Editing a nanobody against human nucleoredoxin-like protein 2

The surface this nanobody covers on human nucleoredoxin-like protein 2 (NXNL2) spans helices rich in charged side chains and a neighboring, more hydrophobic patch made largely of loops. Nothing here is measured: every structure and outcome is a computed prediction.

Target sequence: MVDILGERHLVTCKGATVEAEAALQNKVVALYFAAARCAPSRDFTPLLCDFYTALVAEARRPAPFEVVFVSADGSSQEMLDFMRELHGAWLALPFHDPYRHELRKRYNVTAIPKLVIVKQNGEVITNKGRKQIRERGLACFQDWVEAADIFQNFSV

Starting binder sequence: QLQLVESGGGLVQPGGSLRLSCEASGFTFSDYAMGWYRQAPGKQRELVAFITSGGSTNYADSVKGRFTISRDNAKNTVYLQMNSLRPEDTAIYYCAAGEYTIEWDSGSYQVTYDYWGKGTPVTVSS

Backbone model:
């Protein structure tokens, strides 16, 4: 993750700070561009939460998968309320981190919600993560982990 | 794969009513936004109504107050109740399923439909 997040910190929905490199190393990373006041984001977020929960939070052997929320919210409070209300136990860029805008530009995100699945070096595995989850459910993760060349035992 | 089959079209007099149905077969009907579109001869296909996976609705101005979109996720079906029909409502009506998003800068909805039905014809005439 050095190429896309460097030495940045990420936050949890409870406000705890974690180092991005430690939290994301050797994982498939989903960059989740969304906002609380965006109805399509609110409609999709529960599906992503179920997907994440099944792979990571409630799995017997957690999959090497992490979600990084990249907020388009207008305030820190809106962002945190959204995370607490609908998100899974994943991570986010801090609201005040201007890198949120650089990631939007890097991945050419013009509309939200958007789910971009990336390798450790920031290379795109797919920019159609929402469609793949919706159509294939948990099965799509096997393709992502193979594309990322990550070899770790996990439950699906 | 999601497949969409429309039904309920036909010939009706002005002022009459029809109820269109679109039955989906596929993996995750409840996760899709569903739309009704129509195309009159010689015209472009246009939005009539859509309903989000969360149940919010949107209508073309020409049909507001007369048409109602609804969905029944247990039956994998979306409906269009058409009341007070007019001759200008004559068209082939298509069911569609896909994603909707909001453009970051404008706040405008953007809809990408991945699946379309074959259409059901509706004729409104005396």
């Amino acid at each position: 993750m050095v190429d896309i997040l460097g030495e940045r910190h990420l936050v949890t929905c409870k406000g705890a700070t974690v180092e991005a490199e430690a939290a994301l190393q050797n994982k498939v990373v989903a960059l989740y561009f969304a906002a609380a006041r965006c109805a399509p984001s609110r409609d999709f977020t529960p599906l992503l939460c179920d997907f994440y929960t099944a792979l990571v939070a409630e799995a017997r052997r957690p999959a090497p998968f992490e979600v990084v929320f990249v907020s388009a919210d207008g305030s820190s409070q809106e962002m945190l309320d959204f995370m607490r209300e609908l998100h899974g136990a994943w991570l986010a860029l801090p609201f005040h981190d201007p890198y949120r805008h650089e990631l939007r530009k890097r991945y050419n995100v013009t509309a939200i919600p958007k789910l971009v699945i990336v390798k450790q070096n920031g290379e795109v595995i797919t920019n159609k993560g929402r469609k793949q989850i919706r159509e294939r459910g948990l099965a799509c993760f096997q393709d992502w982990v193979e594309a990322a060349d990550i070899f770790q035992n996990f439950s699906v | 794969q999601l497949q969409l089959v429309e039904s309920g079209g036909g010939l009706v007099q002005p002022g009459g009513s029809l109820r269109l149905s679109c039955e989906a077969s596929g993996f995750t009907f409840s996760d899709y936004a569903m739309g009704w579109y129509r195309q009159a001869p010689g015209k472009q296909r246009e939005l009539v109504a859509f309903i989000t996976s969360g149940g919010s609705t949107n209508y073309a101005d020409s049909v507001k107050g007369r048409f109602t979109i609804s969905r029944d996720n247990a039956k994998n079906t979306v409906y269009l109740q058409m009341n007070s029909l007019r001759p200008e409502d004559t068209a082939i009506y298509y069911c569609a399923a896909g994603e909707y998003t909001i453009e970051w800068d404008s706040g405008s909805y953007q809809v990408t439909y991945d699946y379309w039905g074959k259409g059901t014809p509706v004729t409104v005439s005396s």

Numbering runs sequentially along each chain and follows no antibody scheme. At the start, the binder's CDR3 loop lays Ile102 and Trp104 against the hydrophobic patch, while CDR1 sits by the target's Arg134 and Glu135. Each step edits the best binder so far, called the parent, and edits carry forward only when they improve on it.

Q: Does the binder grip the target more tightly with glutamate 103 to valine and glutamine 110 to glutamate? Both CDR3 residues graze the target's Ala111, and Glu103 also grazes target Thr110.

A: No, predicted binding is weaker. The new side chains make the same faint contacts, while binder Phe27 leaves target Arg134. Neither edit can be singled out.

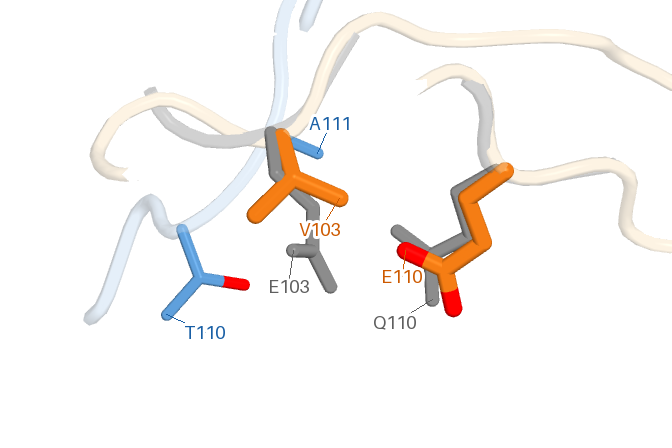
Glutamate 103 to valine and glutamine 110 to glutamate, with old side chains gray, new ones orange, and target Thr110 and Ala111 blue. Throughout, dashed lines are the polar contacts of just the one model drawn; the discussion ignores those that don't recur across predictions.

Q: Threonine 28 to aspartate, with glutamine 110 to glutamate: gain, loss, or wash? In CDR1, Thr28 hydrogen-bonds to the backbone of target Arg134, while Gln110 brushes target Ala111.

A: A predicted loss. Glu110 keeps its light touch, but Asp28 drops the hydrogen bond, and binder Asp31 leaves target Leu47. Aspartate lacks threonine's hydroxyl donor, which may contribute.

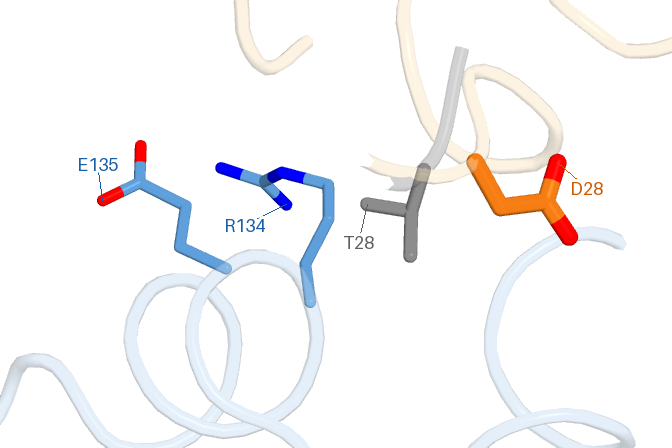
Threonine 28 to aspartate, beside target Arg134 and Glu135.

Q: Does glutamine 110 to threonine alone strengthen binding? The glutamine only skims target Ala111.

A: Yes, greatly, in the model, and this becomes the parent. The threonine has no lasting target contact, but CDR1 changes its hold. Binder Asp31 gains packing against target Phe44 and salt bridges to Arg130 and Arg134, while binder Phe27 and Thr28 lose contacts. The benefit seems indirect, perhaps because a short, branched residue lets the binder seat differently.

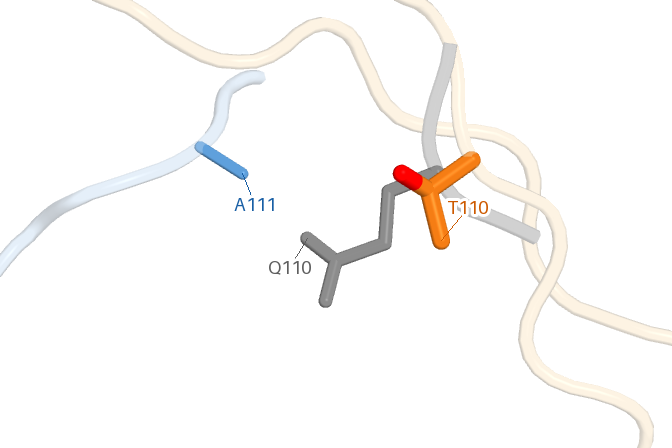
Glutamine 110 to threonine, near target Ala111.

Q: Suppose we introduce glutamate 103 to threonine and threonine 110 to tyrosine. Glu103 lightly touches target Thr110 and Ala111, and the binder's own Thr110 stands clear. What happens to binding?

A: Predicted binding decreases sharply. Thr103 stays marginal, Tyr110 rests against target Ala111, and binder Thr101 loses target Ile112. The bulky ring may displace the loop, though the edit at 103 could also matter.

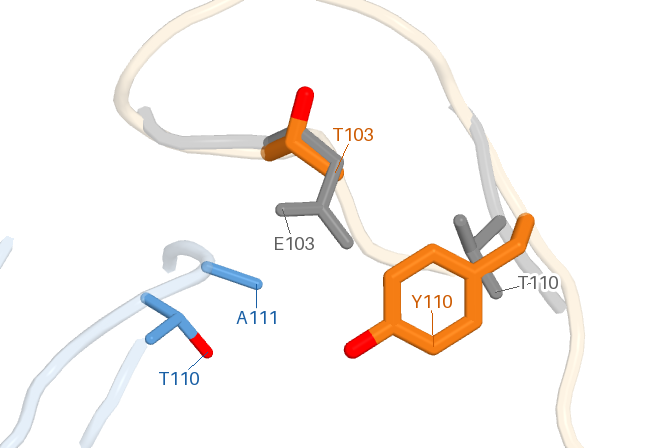
Glutamate 103 to threonine and threonine 110 to tyrosine, opposite target Thr110 and Ala111.

Q: Is the binder improved by serine 108 to lysine and threonine 110 to glutamate? Neither CDR3 residue holds the target in the parent.

A: It appears not; modelled binding is far worse. Lys108 finds no partner, and Glu110 grazes target Ala111. Binder Asp31 loses target Phe44 and both salt bridges, which probably outweighs new hydrogen bonds from binder Glu99 and Tyr100.

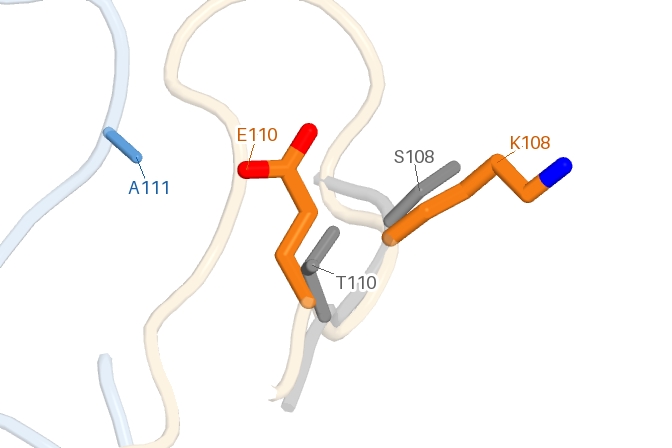
Serine 108 to lysine and threonine 110 to glutamate, with target Ala111.

Q: Does the tyrosine 100 to phenylalanine variant bind more tightly than the parent? This CDR3 tyrosine lies against target Pro40, and its backbone hydrogen-bonds to target Arg130.

A: No, computed binding is essentially unchanged, so tyrosine stays. Phenylalanine keeps both contacts, suggesting that the hydroxyl adds little here.

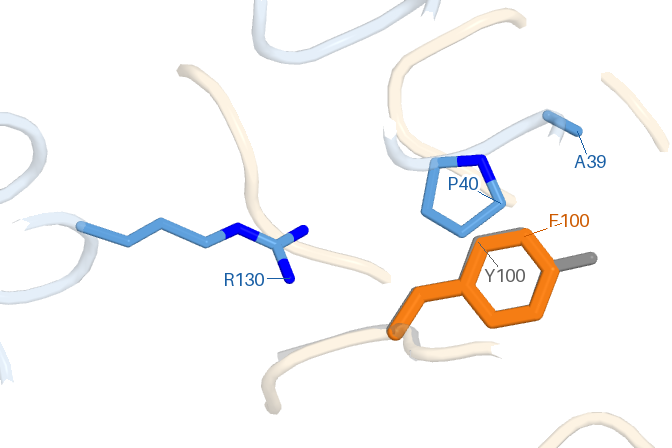
Tyrosine 100 to phenylalanine, among target Ala39, Pro40 and Arg130.

Q: Serine 56 to arginine in CDR2, with threonine 110 to glutamate: gain, loss, or wash? Neither old residue consistently reaches the target.

A: A wash in the prediction, and neither is kept. Arg56 meets target Ala39 and forms a salt bridge with Asp43, while Glu110 stays clear. The edits may both be neutral, or they may cancel.

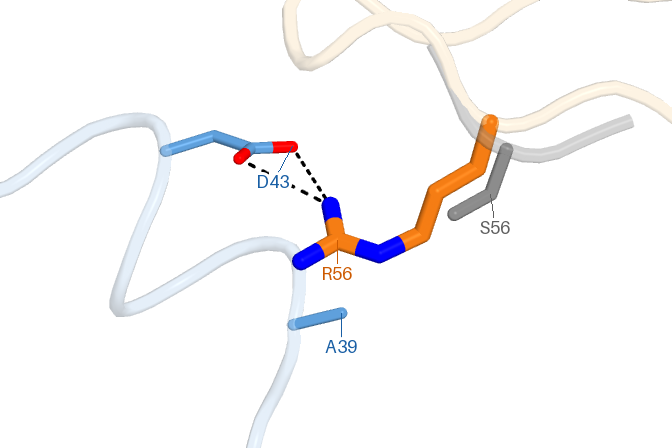
Serine 56 to arginine, with target Ala39 and Asp43.

Q: Do aspartate 31 to glutamate and threonine 110 to glutamate strengthen binding? Asp31 sits against target Phe44 and pairs with Arg130 and Arg134, while binder Thr110 has no target partner.

A: No, predicted binding gets much weaker. Glu31 touches target Leu47 and Arg134 but forms neither salt bridge, and Glu110 brushes target Ala111. The longer acid at 31 may fit poorly, but the same bridges also vanish in the lysine 108 step, which shares Glu110 and leaves Asp31 intact.

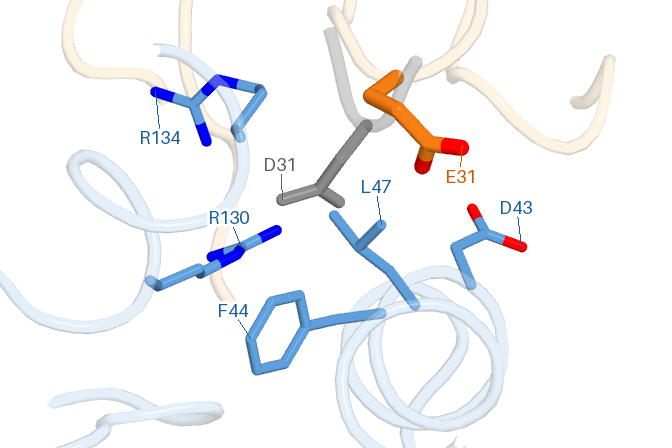
Aspartate 31 to glutamate, among target Phe44, Leu47, Arg130 and Arg134.

Q: Suppose we introduce serine 30 to arginine. This CDR1 serine scarcely reaches target Leu47 and Arg134. What happens to binding?

A: Predicted binding increases, and the edit joins the parent. Arg30 lies against target Leu47 and forms a salt bridge with Asp50. Arginine likely suits the spot because its hydrocarbon stem can cover the leucine while its charged tip reaches the acid.

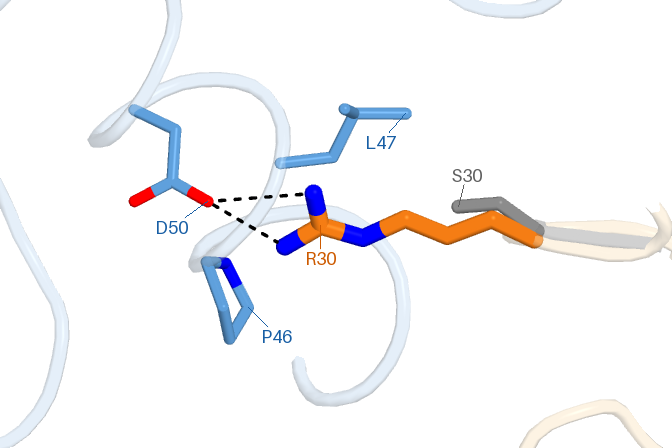
Serine 30 to arginine, beside target Pro46, Leu47 and Asp50.

Q: Is the binder improved by arginine 30 to serine, phenylalanine 50 to tyrosine and threonine 110 to glutamate? Arg30 holds target Leu47 and Asp50, while the binder's Phe50, in CDR2, and Thr110 make no stable contact.

A: It appears not; the predicted result is far worse. The model cannot place this binder reliably, so there are no contacts to explain the drop.

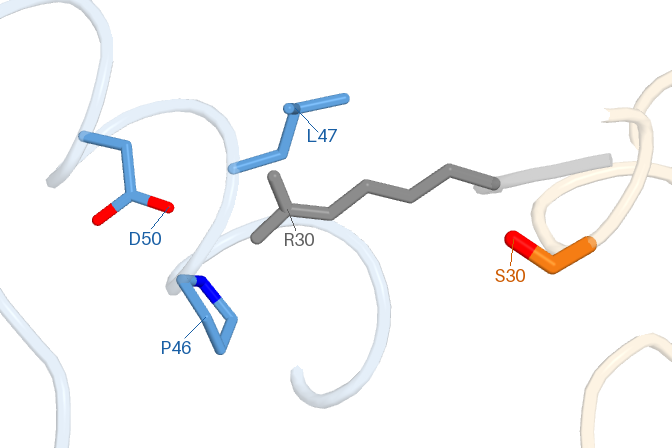
Arginine 30 to serine, with target Pro46, Leu47 and Asp50.

Q: Is binding tighter with arginine 30 to serine, tryptophan 104 to tyrosine and threonine 110 to glutamate? Trp104 nestles among the target's Phe33, Ala72, Arg104, Val109 and Ile112. Arg30 holds target Leu47 and Asp50, and binder Thr110 is free.

A: No, modelled binding is far weaker. Tyr104 keeps the backbone hydrogen bond to target Thr110 but loses Phe33, Val109 and Ile112, suggesting that the smaller ring underfills the pocket. Ser30 loses contact, Glu110 skims target Ala111 and binder Asp31 loses its salt bridges, so the cause may be shared.

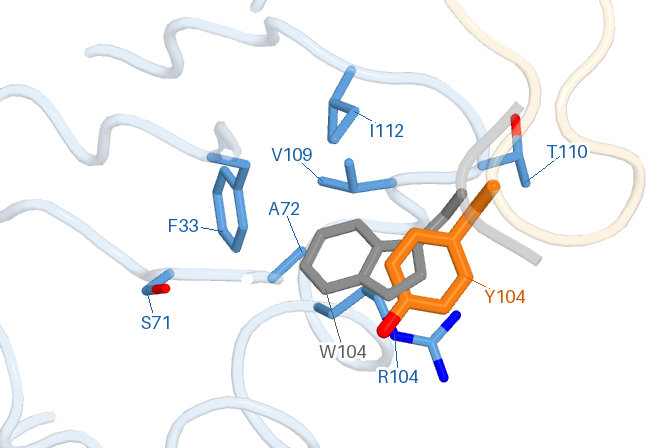
Tryptophan 104 to tyrosine, among target Phe33, Ala72, Arg104, Val109 and Ile112.

Q: Serine 53 to tyrosine and isoleucine 102 to methionine: gain, loss, or wash? In CDR2, Ser53 hydrogen-bonds to target Asp43. Ile102 touches target Cys38 and Pro40 and pairs backbone to backbone with Ile112.

A: A predicted gain, and both carry forward. Tyr53 leans on target Asp43. Met102 keeps the backbone bond and packs against target Cys38 and Ile112, while binder Tyr100 and Tyr109 gain contact with target Ala39. Flexible methionine may settle the loop better, though either edit could be responsible.

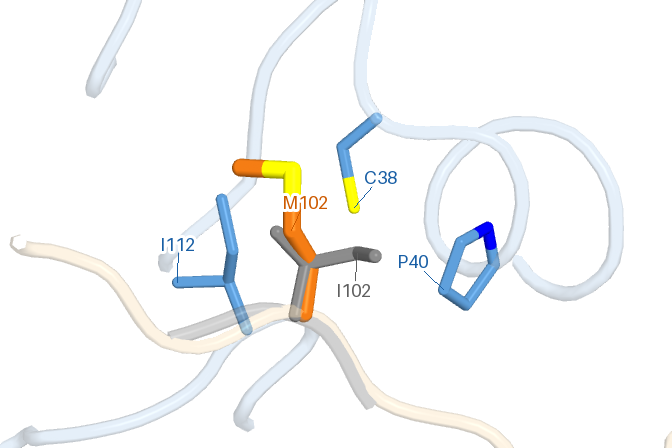
Isoleucine 102 to methionine, beside target Cys38, Pro40 and Ile112.

Q: Does glycine 54 to tryptophan strengthen binding? The backbone of this CDR2 glycine hydrogen-bonds to target Asp43.

A: No, computed binding gets weaker. Trp54 packs against and hydrogen-bonds to Asp43, but binder Tyr53, Tyr100 and Tyr115 each lose a packing contact. The large ring seems to disturb the fit, despite new contacts elsewhere in CDR3.

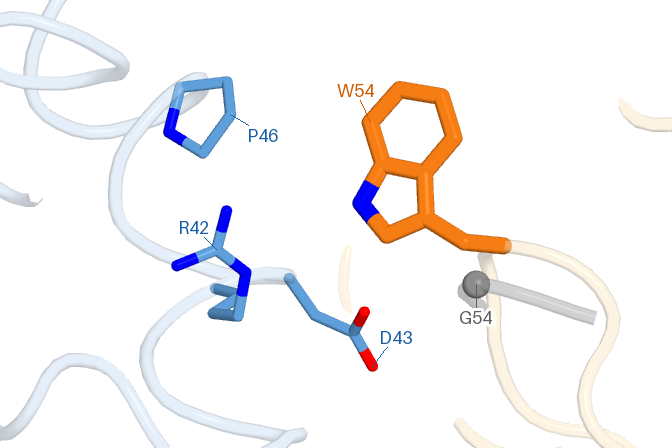
Glycine 54 to tryptophan, near target Arg42, Asp43 and Pro46.

Q: Suppose we introduce phenylalanine 27 to tyrosine and serine 56 to arginine. Neither has a steady hold on the target in this parent. What happens to binding?

A: Predicted binding increases slightly, and both enter the parent. Tyr27 lies along target Glu135, Arg136 and Gly137, Arg56 meets target Ala39 without a salt bridge, and binder Thr28 settles against target Arg134. The wider footprint may explain the pair's small benefit.

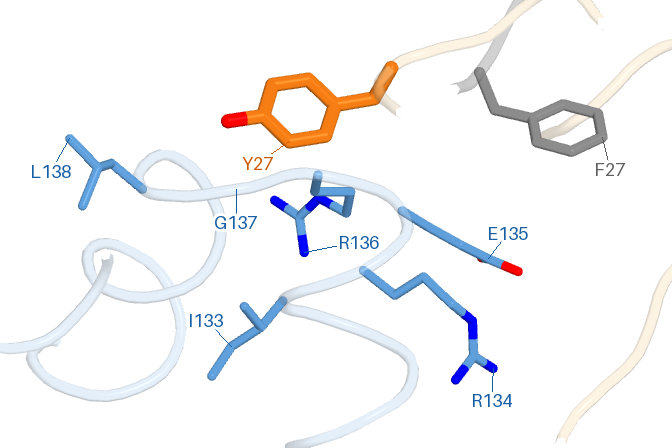
Phenylalanine 27 to tyrosine, alongside target Ile133 through Leu138.

Q: Is the binder improved by glutamate 103 to valine, threonine 110 to glutamate and tyrosine 113 to phenylalanine? Of these CDR3 residues, only Glu103 brushes the target, at its Thr110 and Ala111.

A: It appears not; predicted binding hardly changes, and the parent stands. Val103 remains marginal and the other two stay off the target. Glutamate at 110 therefore seems tolerable in some settings.

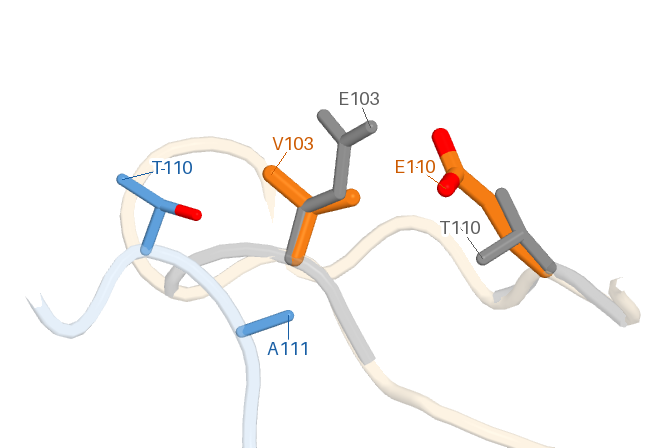
Glutamate 103 to valine and threonine 110 to glutamate, near target Thr110 and Ala111.

Q: Does the binder hold more tightly with tyrosine 27 to phenylalanine, arginine 30 to serine and threonine 110 to glutamate? Tyr27 covers target Glu135 through Gly137, Arg30 holds target Leu47 and Asp50, and binder Thr110 is unengaged.

A: No, binding is expected to be weaker. Phe27 and Glu110 make no lasting contact, and Ser30 touches Leu47 without reaching Asp50. A looser CDR1 grip is a plausible cause.

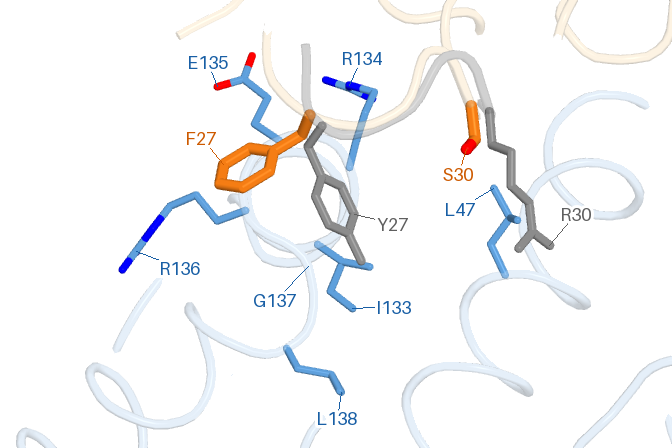
Tyrosine 27 to phenylalanine and arginine 30 to serine, with target Leu47 and Ile133 through Leu138.

Q: Methionine 102 to valine: gain, loss, or wash? Met102 rests on target Cys38 and Ile112 and shares a backbone hydrogen bond with the latter.

A: A predicted loss. Val102 keeps that bond and Cys38 but, like isoleucine, packs against target Pro40 in place of Ile112. Binder Tyr100 and Tyr109 also leave target Ala39. This suggests that the site prefers methionine's long, unbranched reach.

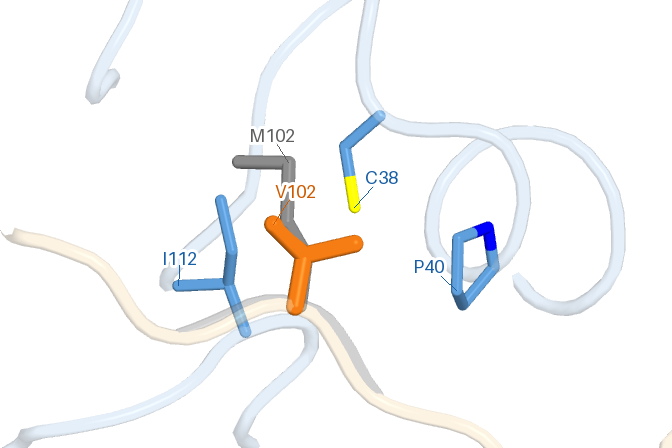
Methionine 102 to valine, beside target Cys38, Pro40 and Ile112.

The best design overall is predicted to bind far better than the start. It carries phenylalanine 27 to tyrosine, serine 30 to arginine, serine 53 to tyrosine, serine 56 to arginine, isoleucine 102 to methionine and glutamine 110 to threonine.

Final binder sequence: QLQLVESGGGLVQPGGSLRLSCEASGYTFRDYAMGWYRQAPGKQRELVAFITYGGRTNYADSVKGRFTISRDNAKNTVYLQMNSLRPEDTAIYYCAAGEYTMEWDSGSYTVTYDYWGKGTPVTVSS

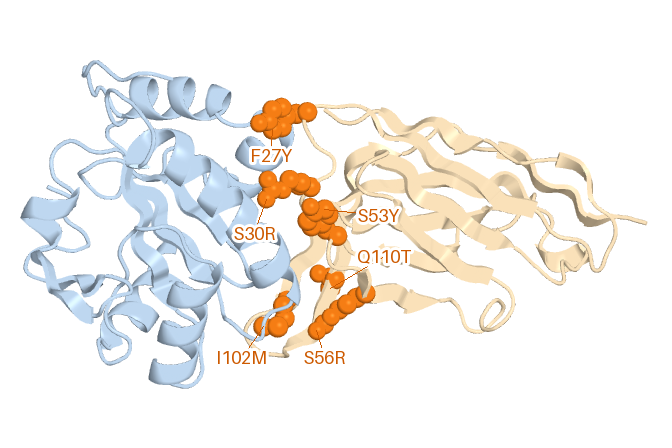
The final complex, with the target pale blue, the binder pale orange and side chains that differ from the start as orange spheres.

The predictions favor a binder that anchors CDR3 in the hydrophobic patch, with a large aromatic, tryptophan, at 104 and flexible methionine at 102, their backbones bonded to target Thr110 and Ile112. Either tyrosine or phenylalanine serves at binder position 100. Against the helices they favor matched charges: binder Asp31 and Glu99 facing target Arg130 and Arg134, and binder Arg30 reaching target Asp50. The binder's Tyr27, Tyr53 and Arg56 have support only from paired edits.

At binder position 110, the predictions favor a short threonine that stays off the target. They argue against tryptophan at 54, valine at 102 and, less certainly, a smaller ring at 104 or a bulky one at 110. They also disfavor combinations that break the salt bridges of binder Asp31, even when new contacts appear elsewhere.